Q: A loop proline, ringed by binder side chains, marks this site on a YbhB/YbcL family Raf kinase inhibitor-like protein.

The target sequence is: MAQNFFVDELEITSPAFDNHGRIPDKHTSNGENVSPPLEWSGVPEGTVAFAVVCHDPDAPLVDGWTHWVAYGIPGDATGLPEGAADLVEGPHTGGEDGYSGPAPPPGHGKHHYYFWVYALNEEPDLEPGLSRRELLEAIEDSVIEQARIIGTYDN

The starting minibinder, with 63 residues and three helices, is: RNFWEVLKEAGYTEEEIAEYLRLYRAVLDGEDITPEERARLEEMYEEITEIIREAVKRGGPAI

Folding the sequences together gives this model.
């Protein structure tokens, strides 16, 4: 038990934007719509896999808007490159698998895009195509630490 | 097509969409809205969500 009772050391950053900073147009529907680069450190001992989720709780709809569901990331990873390929992915709220960047309604104001990373101590055998909810339910008992960086965007 | 375009196609006026977004923002920011304003927001909230979900099936908006 001693080896599992700490860790608030996981940290996620992006070379593309500061925490609470504006996401560059490149990573939004106003540009190339490619996923941003992410970097993380402070990975807890026992991590064997990661999952990444991008979600906007500010979207003016019942369940917000999910922008990215990615998982099956190797436990020795220290991040994801810009436009990361060959990931196990599920659908964003627009209905297709993979990343779809910010496109907030003009005039609604600044939205917050939460990029979560989850460090897992077990690698569940998960099928591609899990929604955000399905993924989070499936990994709930395996998550040993999580961290987030928040990007912003407005139209 | 964006959020505005989808809702206009479904019969919402620009004024109604702007009011919806304003009221939604007020609630997000923890600001008070009147009971009349809350009733308008609640009337539109479920309908707008369904309109957007349907539009997504046809290659509709991202948000």
């Amino acid at each position: 038990m001693a080896q599992n009772f700490f860790v608030d050391e996981l940290e996620i950053t992006s070379p593309a934007f500061d925490n609470h900073g504006r996401i560059p147009d490149k990573h939004t529907s106003n540009g190339e719509n490619v996923s941003p680069p992410l970097e993380w450190s402070g990975v807890p001992e026992g991590t064997v896999a990661f999952a990444v989720v991008c979600h906007d709780p500010d979207a003016p709809l019942v369940d917000g808007w999910t922008h990215w569901v990615a998982y099956g990331i190797p436990g020795d990873a220290t991040g994801l490159p810009e436009g990361a390929a060959d990931l196990v992915e599920g659908p964003h709220t627009g209905g297709e698998d993979g990343y779809s960047g910010p496109a907030p309604p003009p005039g609604h104001g600044k939205h917050h895009y939460y990029f979560w990373v989850y460090a897992l101590n077990e690698e569940p055998d998960l099928e591609p195509g899990l929604s955000r909810r399905e993924l989070l339910e499936a990994i709930e008992d395996s998550v040993i630490e999580q961290a987030r960086i928040i990007g912003t965007y407005d139209n | 097509r964006n959020f505005w375009e989808v809702l206009k196609e479904a019969g919402y006026t620009e004024e109604e969409i702007a009011e919806y977004l304003r009221l939604y923002r007020a609630v997000l920011d923890g600001e008070d809205i009147t009971p009349e304003e809350r009733a308008r927001l609640e009337e539109m909230y479920e309908e707008i969500t369904e309109i957007i979900r349907e539009a997504v099936k046809r290659g509709g908006p991202a948000i």

How are its variants judged?

A: Each is compared with the baseline, the best design so far. All structures and binding effects here are computed predictions, not measurements.

Q: Binder Tyr45, in helix 3, rests against target Leu61 and Val62. What does Tyr45 to Phe do?

A: It is predicted to be neutral, so Tyr stays. Phe keeps both contacts and adds target Pro60, suggesting that the hydroxyl contributes little in this design.

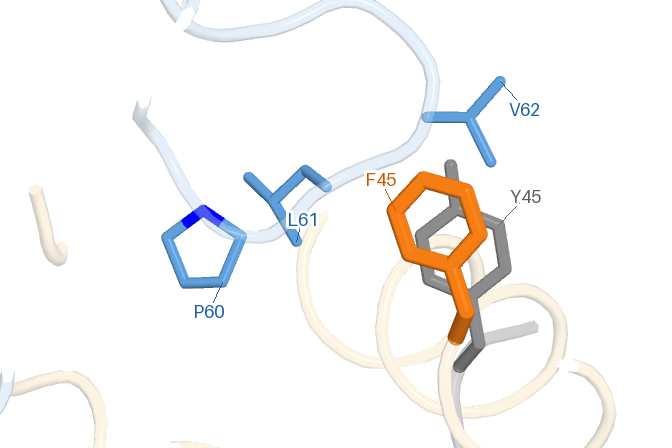
Binder Tyr45 to Phe, with the old side chain gray, the new one orange, and target Pro60, Leu61 and Val62 blue. Throughout, dashed lines are the polar contacts of just the one model drawn; the text follows the consensus of the predictions, so the two can differ.

Q: In binder helix 2, Leu21 contacts target Pro60, Pro105 and His108, while Leu28 meets target Asp58. What about Leu21 to Ile with Leu28 to Met?

A: The pair brings a large predicted loss and is dropped. No reliable binding arrangement emerges, and this variant alone cannot separate the two swaps.

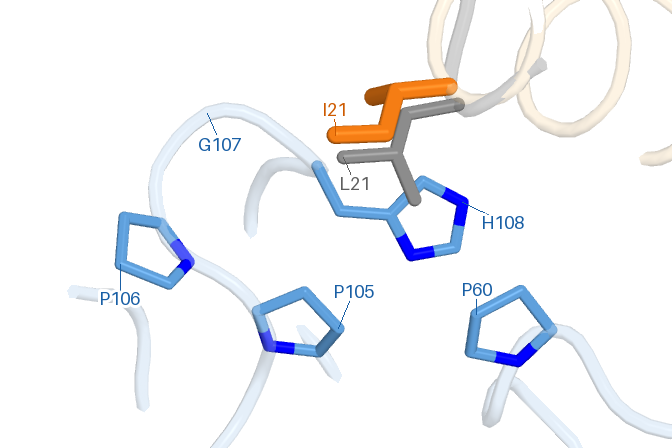
Binder Leu21 to Ile from the double variant, overlaid on the earlier pose beside target Pro60 and Pro105 through His108.

Q: And Leu21 to Ile alone, at that same proline and histidine patch?

A: It too is predicted to impair binding severely, leaving the binder's placement uncertain. Ile branches nearer the backbone, which may suit both the patch and the helix less well. Leu stays.

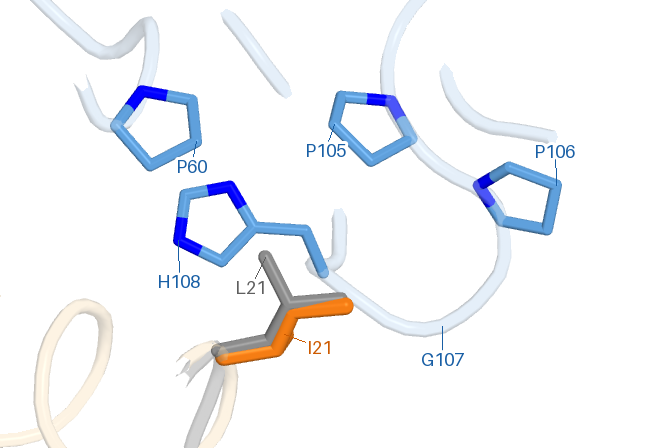
Binder Leu21 to Ile alone, overlaid on the earlier pose beside target Pro60 and Pro105 through His108.

Q: Binder Arg53, in helix 3, only grazes target Val62 and Asp63. How does Arg53 to Met fare?

A: It gives a large predicted gain and enters the baseline. Met lies against target Thr93, so its flexible, nonpolar chain probably adds packing that Arg did not supply.

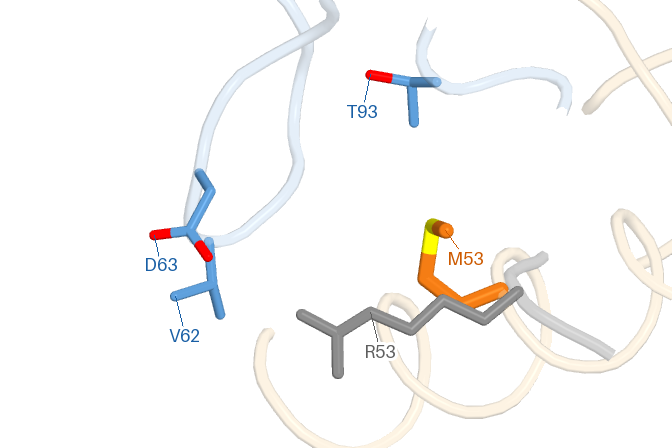
Binder Arg53 to Met, with target Val62, Asp63 and Thr93.

Q: What about binder Leu28 to Tyr, where Leu touches target Asp58?

A: The predicted effect is strongly negative, and Leu is retained. There is no dependable complex to inspect, but the ring may be too bulky here.

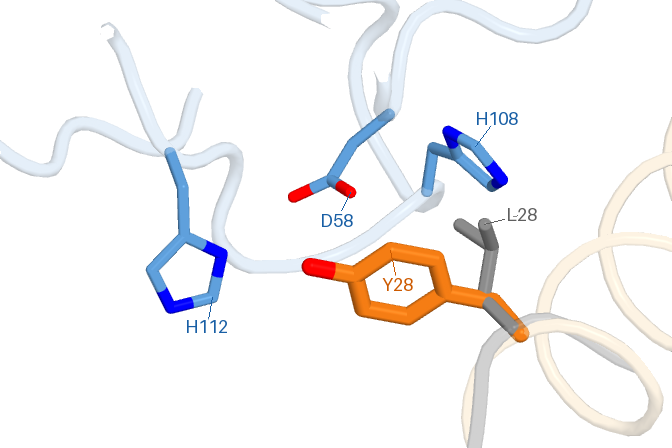
Binder Leu28 to Tyr, superimposed on the earlier pose near target Asp58, His108 and His112.

Q: Binder Arg25, in helix 2, hydrogen-bonds to the backbone of target His108 and Lys110. What follows from Arg25 to His?

A: A large predicted loss, so Arg stays. The docking becomes uncertain; His is probably too short to reproduce the bonds made by the tip of Arg.

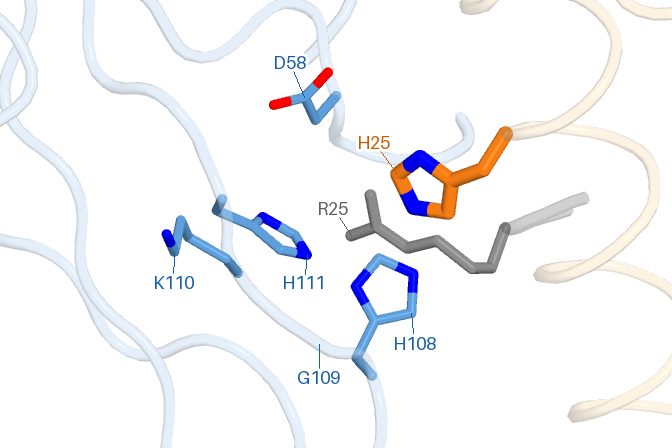
Binder Arg25 to His, with target Asp58 and His108 through His111.

Q: In helix 1, binder Phe3 sits against target Pro60 and Pro105. How about Phe3 to His?

A: That is predicted to be highly deleterious and is set aside. No trustworthy placement results. Prolines pack well against aromatic faces, and the smaller, more polar His ring may cover them poorly.

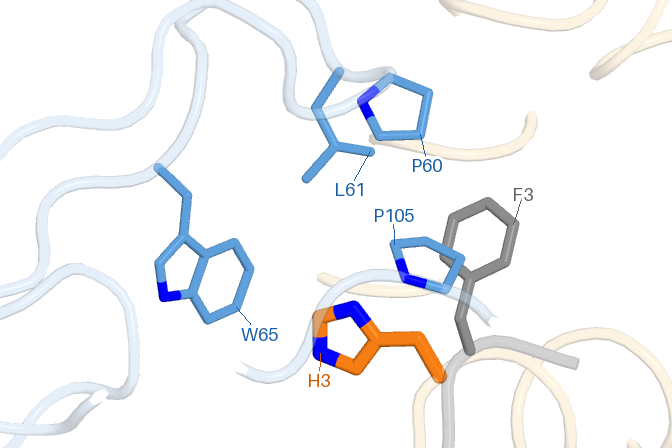
Binder Phe3 to His, overlaid on the earlier pose with target Pro60, Leu61, Trp65 and Pro105.

Q: Its neighbor Trp4 touches target Pro106 and hydrogen-bonds to that residue's backbone. What does Trp4 to Tyr do?

A: It is predicted to impair binding, so Trp remains. Tyr keeps both interactions, so the contacts do not explain the loss, though the broader Trp ring may cover the proline better.

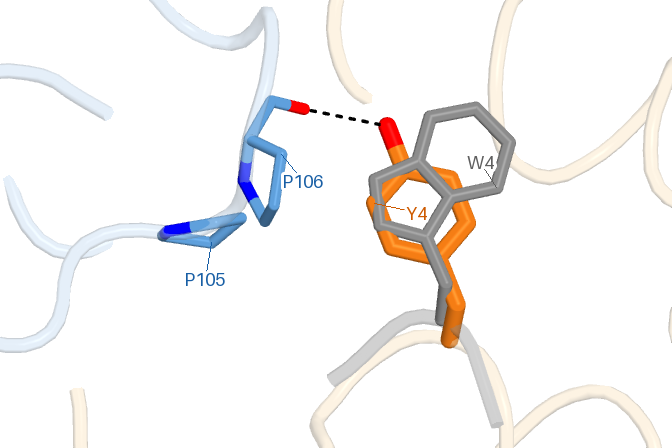
Binder Trp4 to Tyr, beside target Pro105 and Pro106.

Q: Binder Thr49, in helix 3, contacts target Leu61 and Val62 and hydrogen-bonds to the Val62 backbone. What about Thr49 to Leu?

A: The predicted loss is large, and the baseline stands. The binder has no well-defined placement. Leu lacks the hydroxyl and adds bulk, and either could matter.

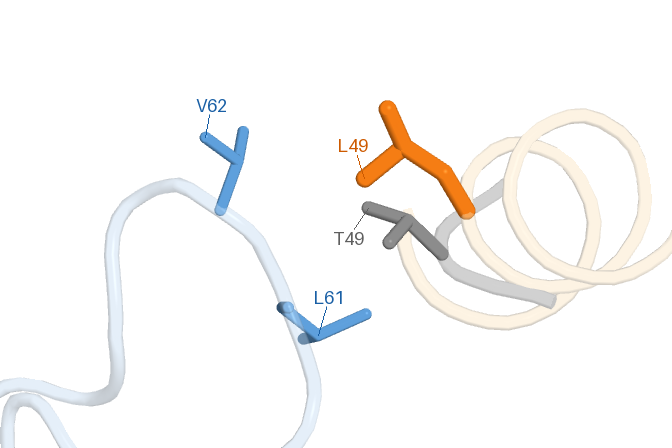
Binder Thr49 to Leu, with target Leu61 and Val62.

Q: On the same helix, Glu46 just brushes target Val62. What happens with Glu46 to Leu?

A: It is predicted to be beneficial and is carried forward. Leu also makes only marginal contact with Val62, so the contacts offer no clear reason. Removing a charge beside a nonpolar patch might help.

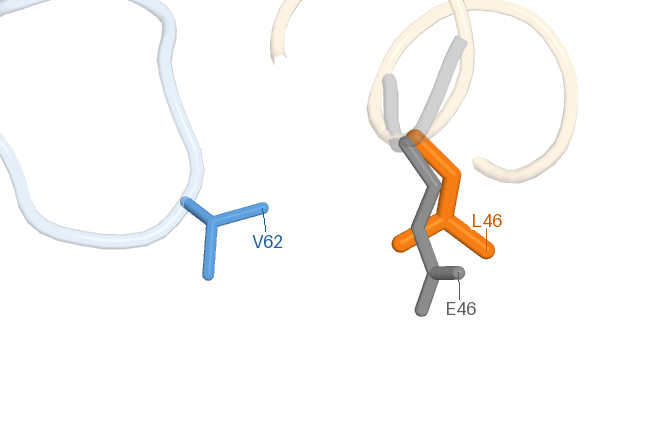
Binder Glu46 to Leu, near target Val62.

Q: Back at binder Thr49, with its packing and its bond to target Val62, what about Thr49 to Val?

A: The predicted effect is sharply negative, so Thr stays. No reliable complex emerges. Val is nearly the size of Thr, which makes the missing hydroxyl the likeliest explanation for both swaps here.

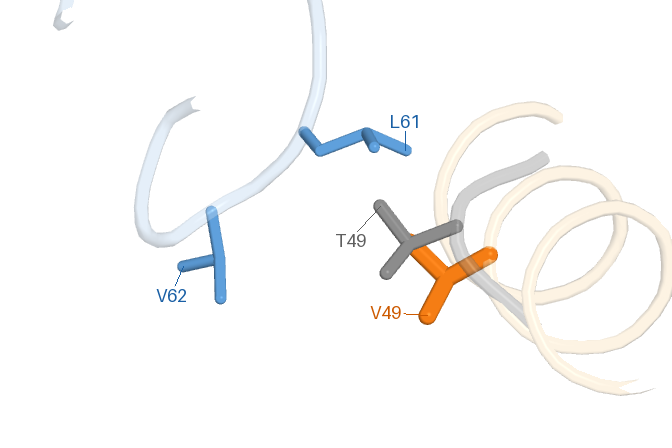
Binder Thr49 to Val, with target Leu61 and Val62.

Q: In the baseline, binder Tyr24 of helix 2 lies against target Ala59 and Pro60 and hydrogen-bonds to the target backbone at Ala59 and Leu61. How does Tyr24 to His fare?

A: It is predicted to improve binding greatly and joins the baseline. His touches target Pro60 and His108, hydrogen-bonding to the latter. Binder Tyr45 also gains contact with target Pro60 and a bond to the target's Leu61 backbone. The smaller ring may let the binder settle more snugly across both loops.

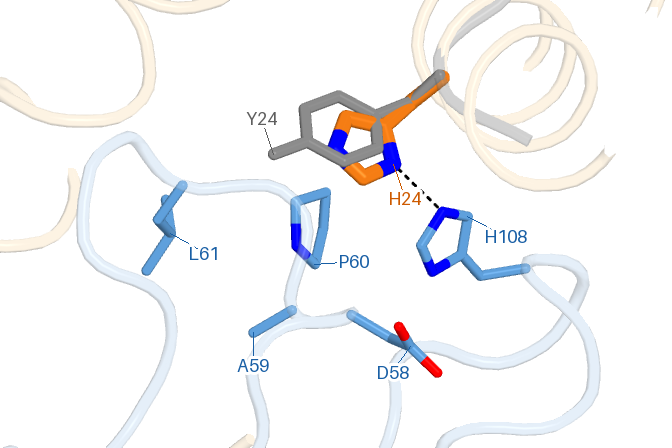
Binder Tyr24 to His, with target Asp58 through Leu61 and His108.

Q: Binder Arg25 now leans on target His108 and Gly109 as well as making its backbone bonds. What about Arg25 to Leu?

A: That brings a predicted loss and is not kept. Leu retains only the contact with target His108. As with His at this position, losing the reach and hydrogen bonding of Arg is the probable cost.

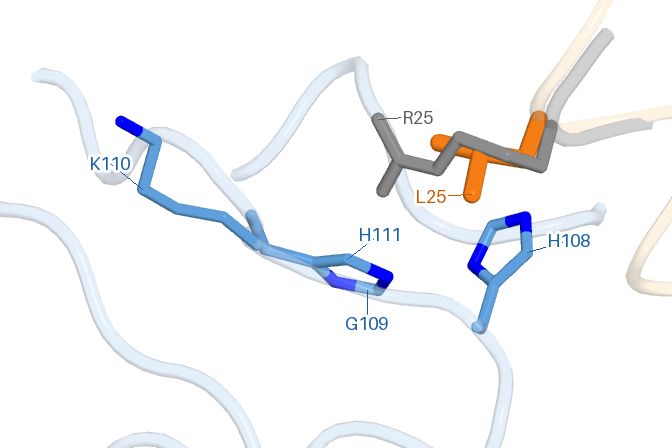
Binder Arg25 to Leu, beside target His108 through His111.

Q: Binder Tyr45 now contacts target Pro60, Leu61 and Val62, bonding to the backbone of the latter two. Binder Pro61, in a loop, skims target Trp65. What about Tyr45 to Leu with Pro61 to Val?

A: Together they yield a predicted gain, and both enter the baseline. Leu45 packs against target Leu61 and Val62 without those bonds, and Val61 lightly touches target Trp65 and Gly94. Binder Ile63 loses contact with target Leu61. These changes do not readily explain the gain, and neither swap can be credited alone.

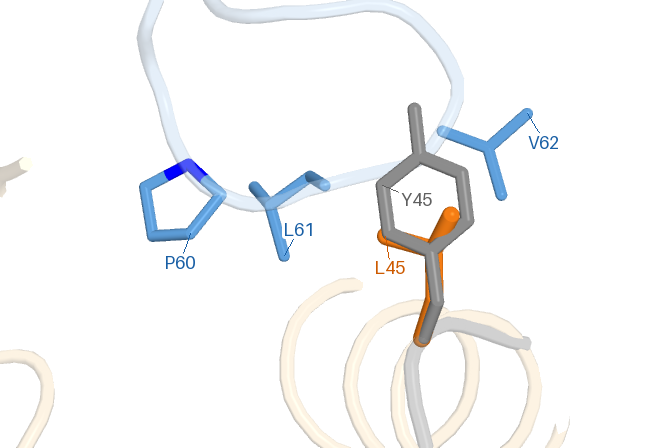
Binder Tyr45 to Leu, with target Pro60, Leu61 and Val62.

Q: Binder Tyr20, in helix 2, rests on target Pro60 and bonds to its backbone, while binder Ile48, in helix 3, scarcely reaches target Pro60 and Leu61. What of Tyr20 to Trp with Ile48 to Met?

A: The pair is predicted to be deleterious, so neither is kept. Trp still touches target Pro60 but loses the bond, and Met only grazes target Leu61. Binder Leu45 gains contact with target Pro60, while binder Ile63 leaves target Pro105. The lost bond is a plausible cause, though the swaps are not separated.

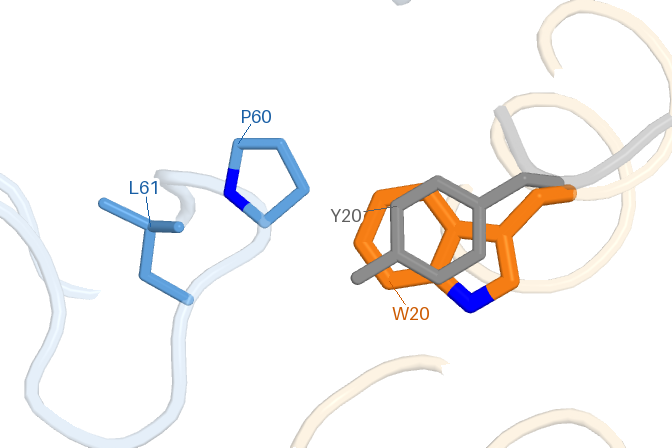
Binder Tyr20 to Trp, beside target Pro60 and Leu61.

Q: What does binder Leu21 to Arg do, where Leu spans target Pro60, Pro105 and His108?

A: The predicted effect is negative, and Leu stays. Arg keeps only the His108 contact, while binder His24 and Arg25 stop packing against that target residue. Binder Trp4 shifts its packing from target Pro106 to Pro105, and binder Asn2 and Phe3 pick up target Pro106 and Leu61, respectively. Taken with the Ile result, this suggests the patch prefers the particular nonpolar shape of Leu.

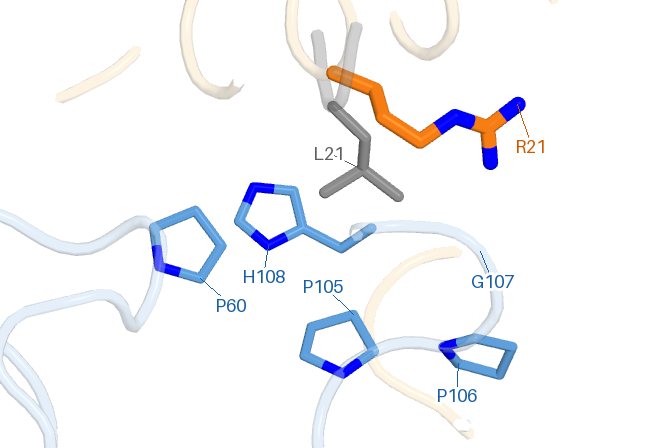
Binder Leu21 to Arg, with target Pro60 and Pro105 through His108.

Q: Which design comes out best overall?

A: The one carrying Tyr24 to His, Tyr45 to Leu, Glu46 to Leu, Arg53 to Met and Pro61 to Val. It shows a large predicted gain over the start, with a confidently modelled interface.

Its sequence is: RNFWEVLKEAGYTEEEIAEYLRLHRAVLDGEDITPEERARLEEMLLEITEIIMEAVKRGGVAI

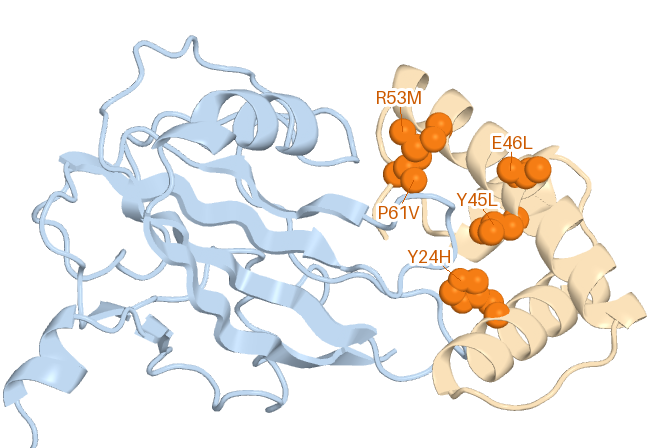
The final complex, with the target pale blue, the binder pale orange, and side chains that differ from the start as orange spheres.

Q: What does this target want from a binder?

A: The predictions favor aromatic and nonpolar cover for its loop prolines: binder Phe3 and Leu21 over target Pro60 and Pro105, and binder Trp4 over target Pro106. They also favor hydrogen bonds to the target backbone from binder Arg25, Thr49 and possibly Tyr20, along with a compact His24 that bonds to target His108.

Along binder helix 3, they favor nonpolar side chains: Met53 against target Thr93, and Leu46 near target Val62. Binder position 45 appears to need packing more than a hydroxyl.

The changes to avoid in the binder are early branching or charge at 21, a bulky ring at 28, smaller rings at 3 and 4, and side chains that give up the backbone bonds at 25 and 49.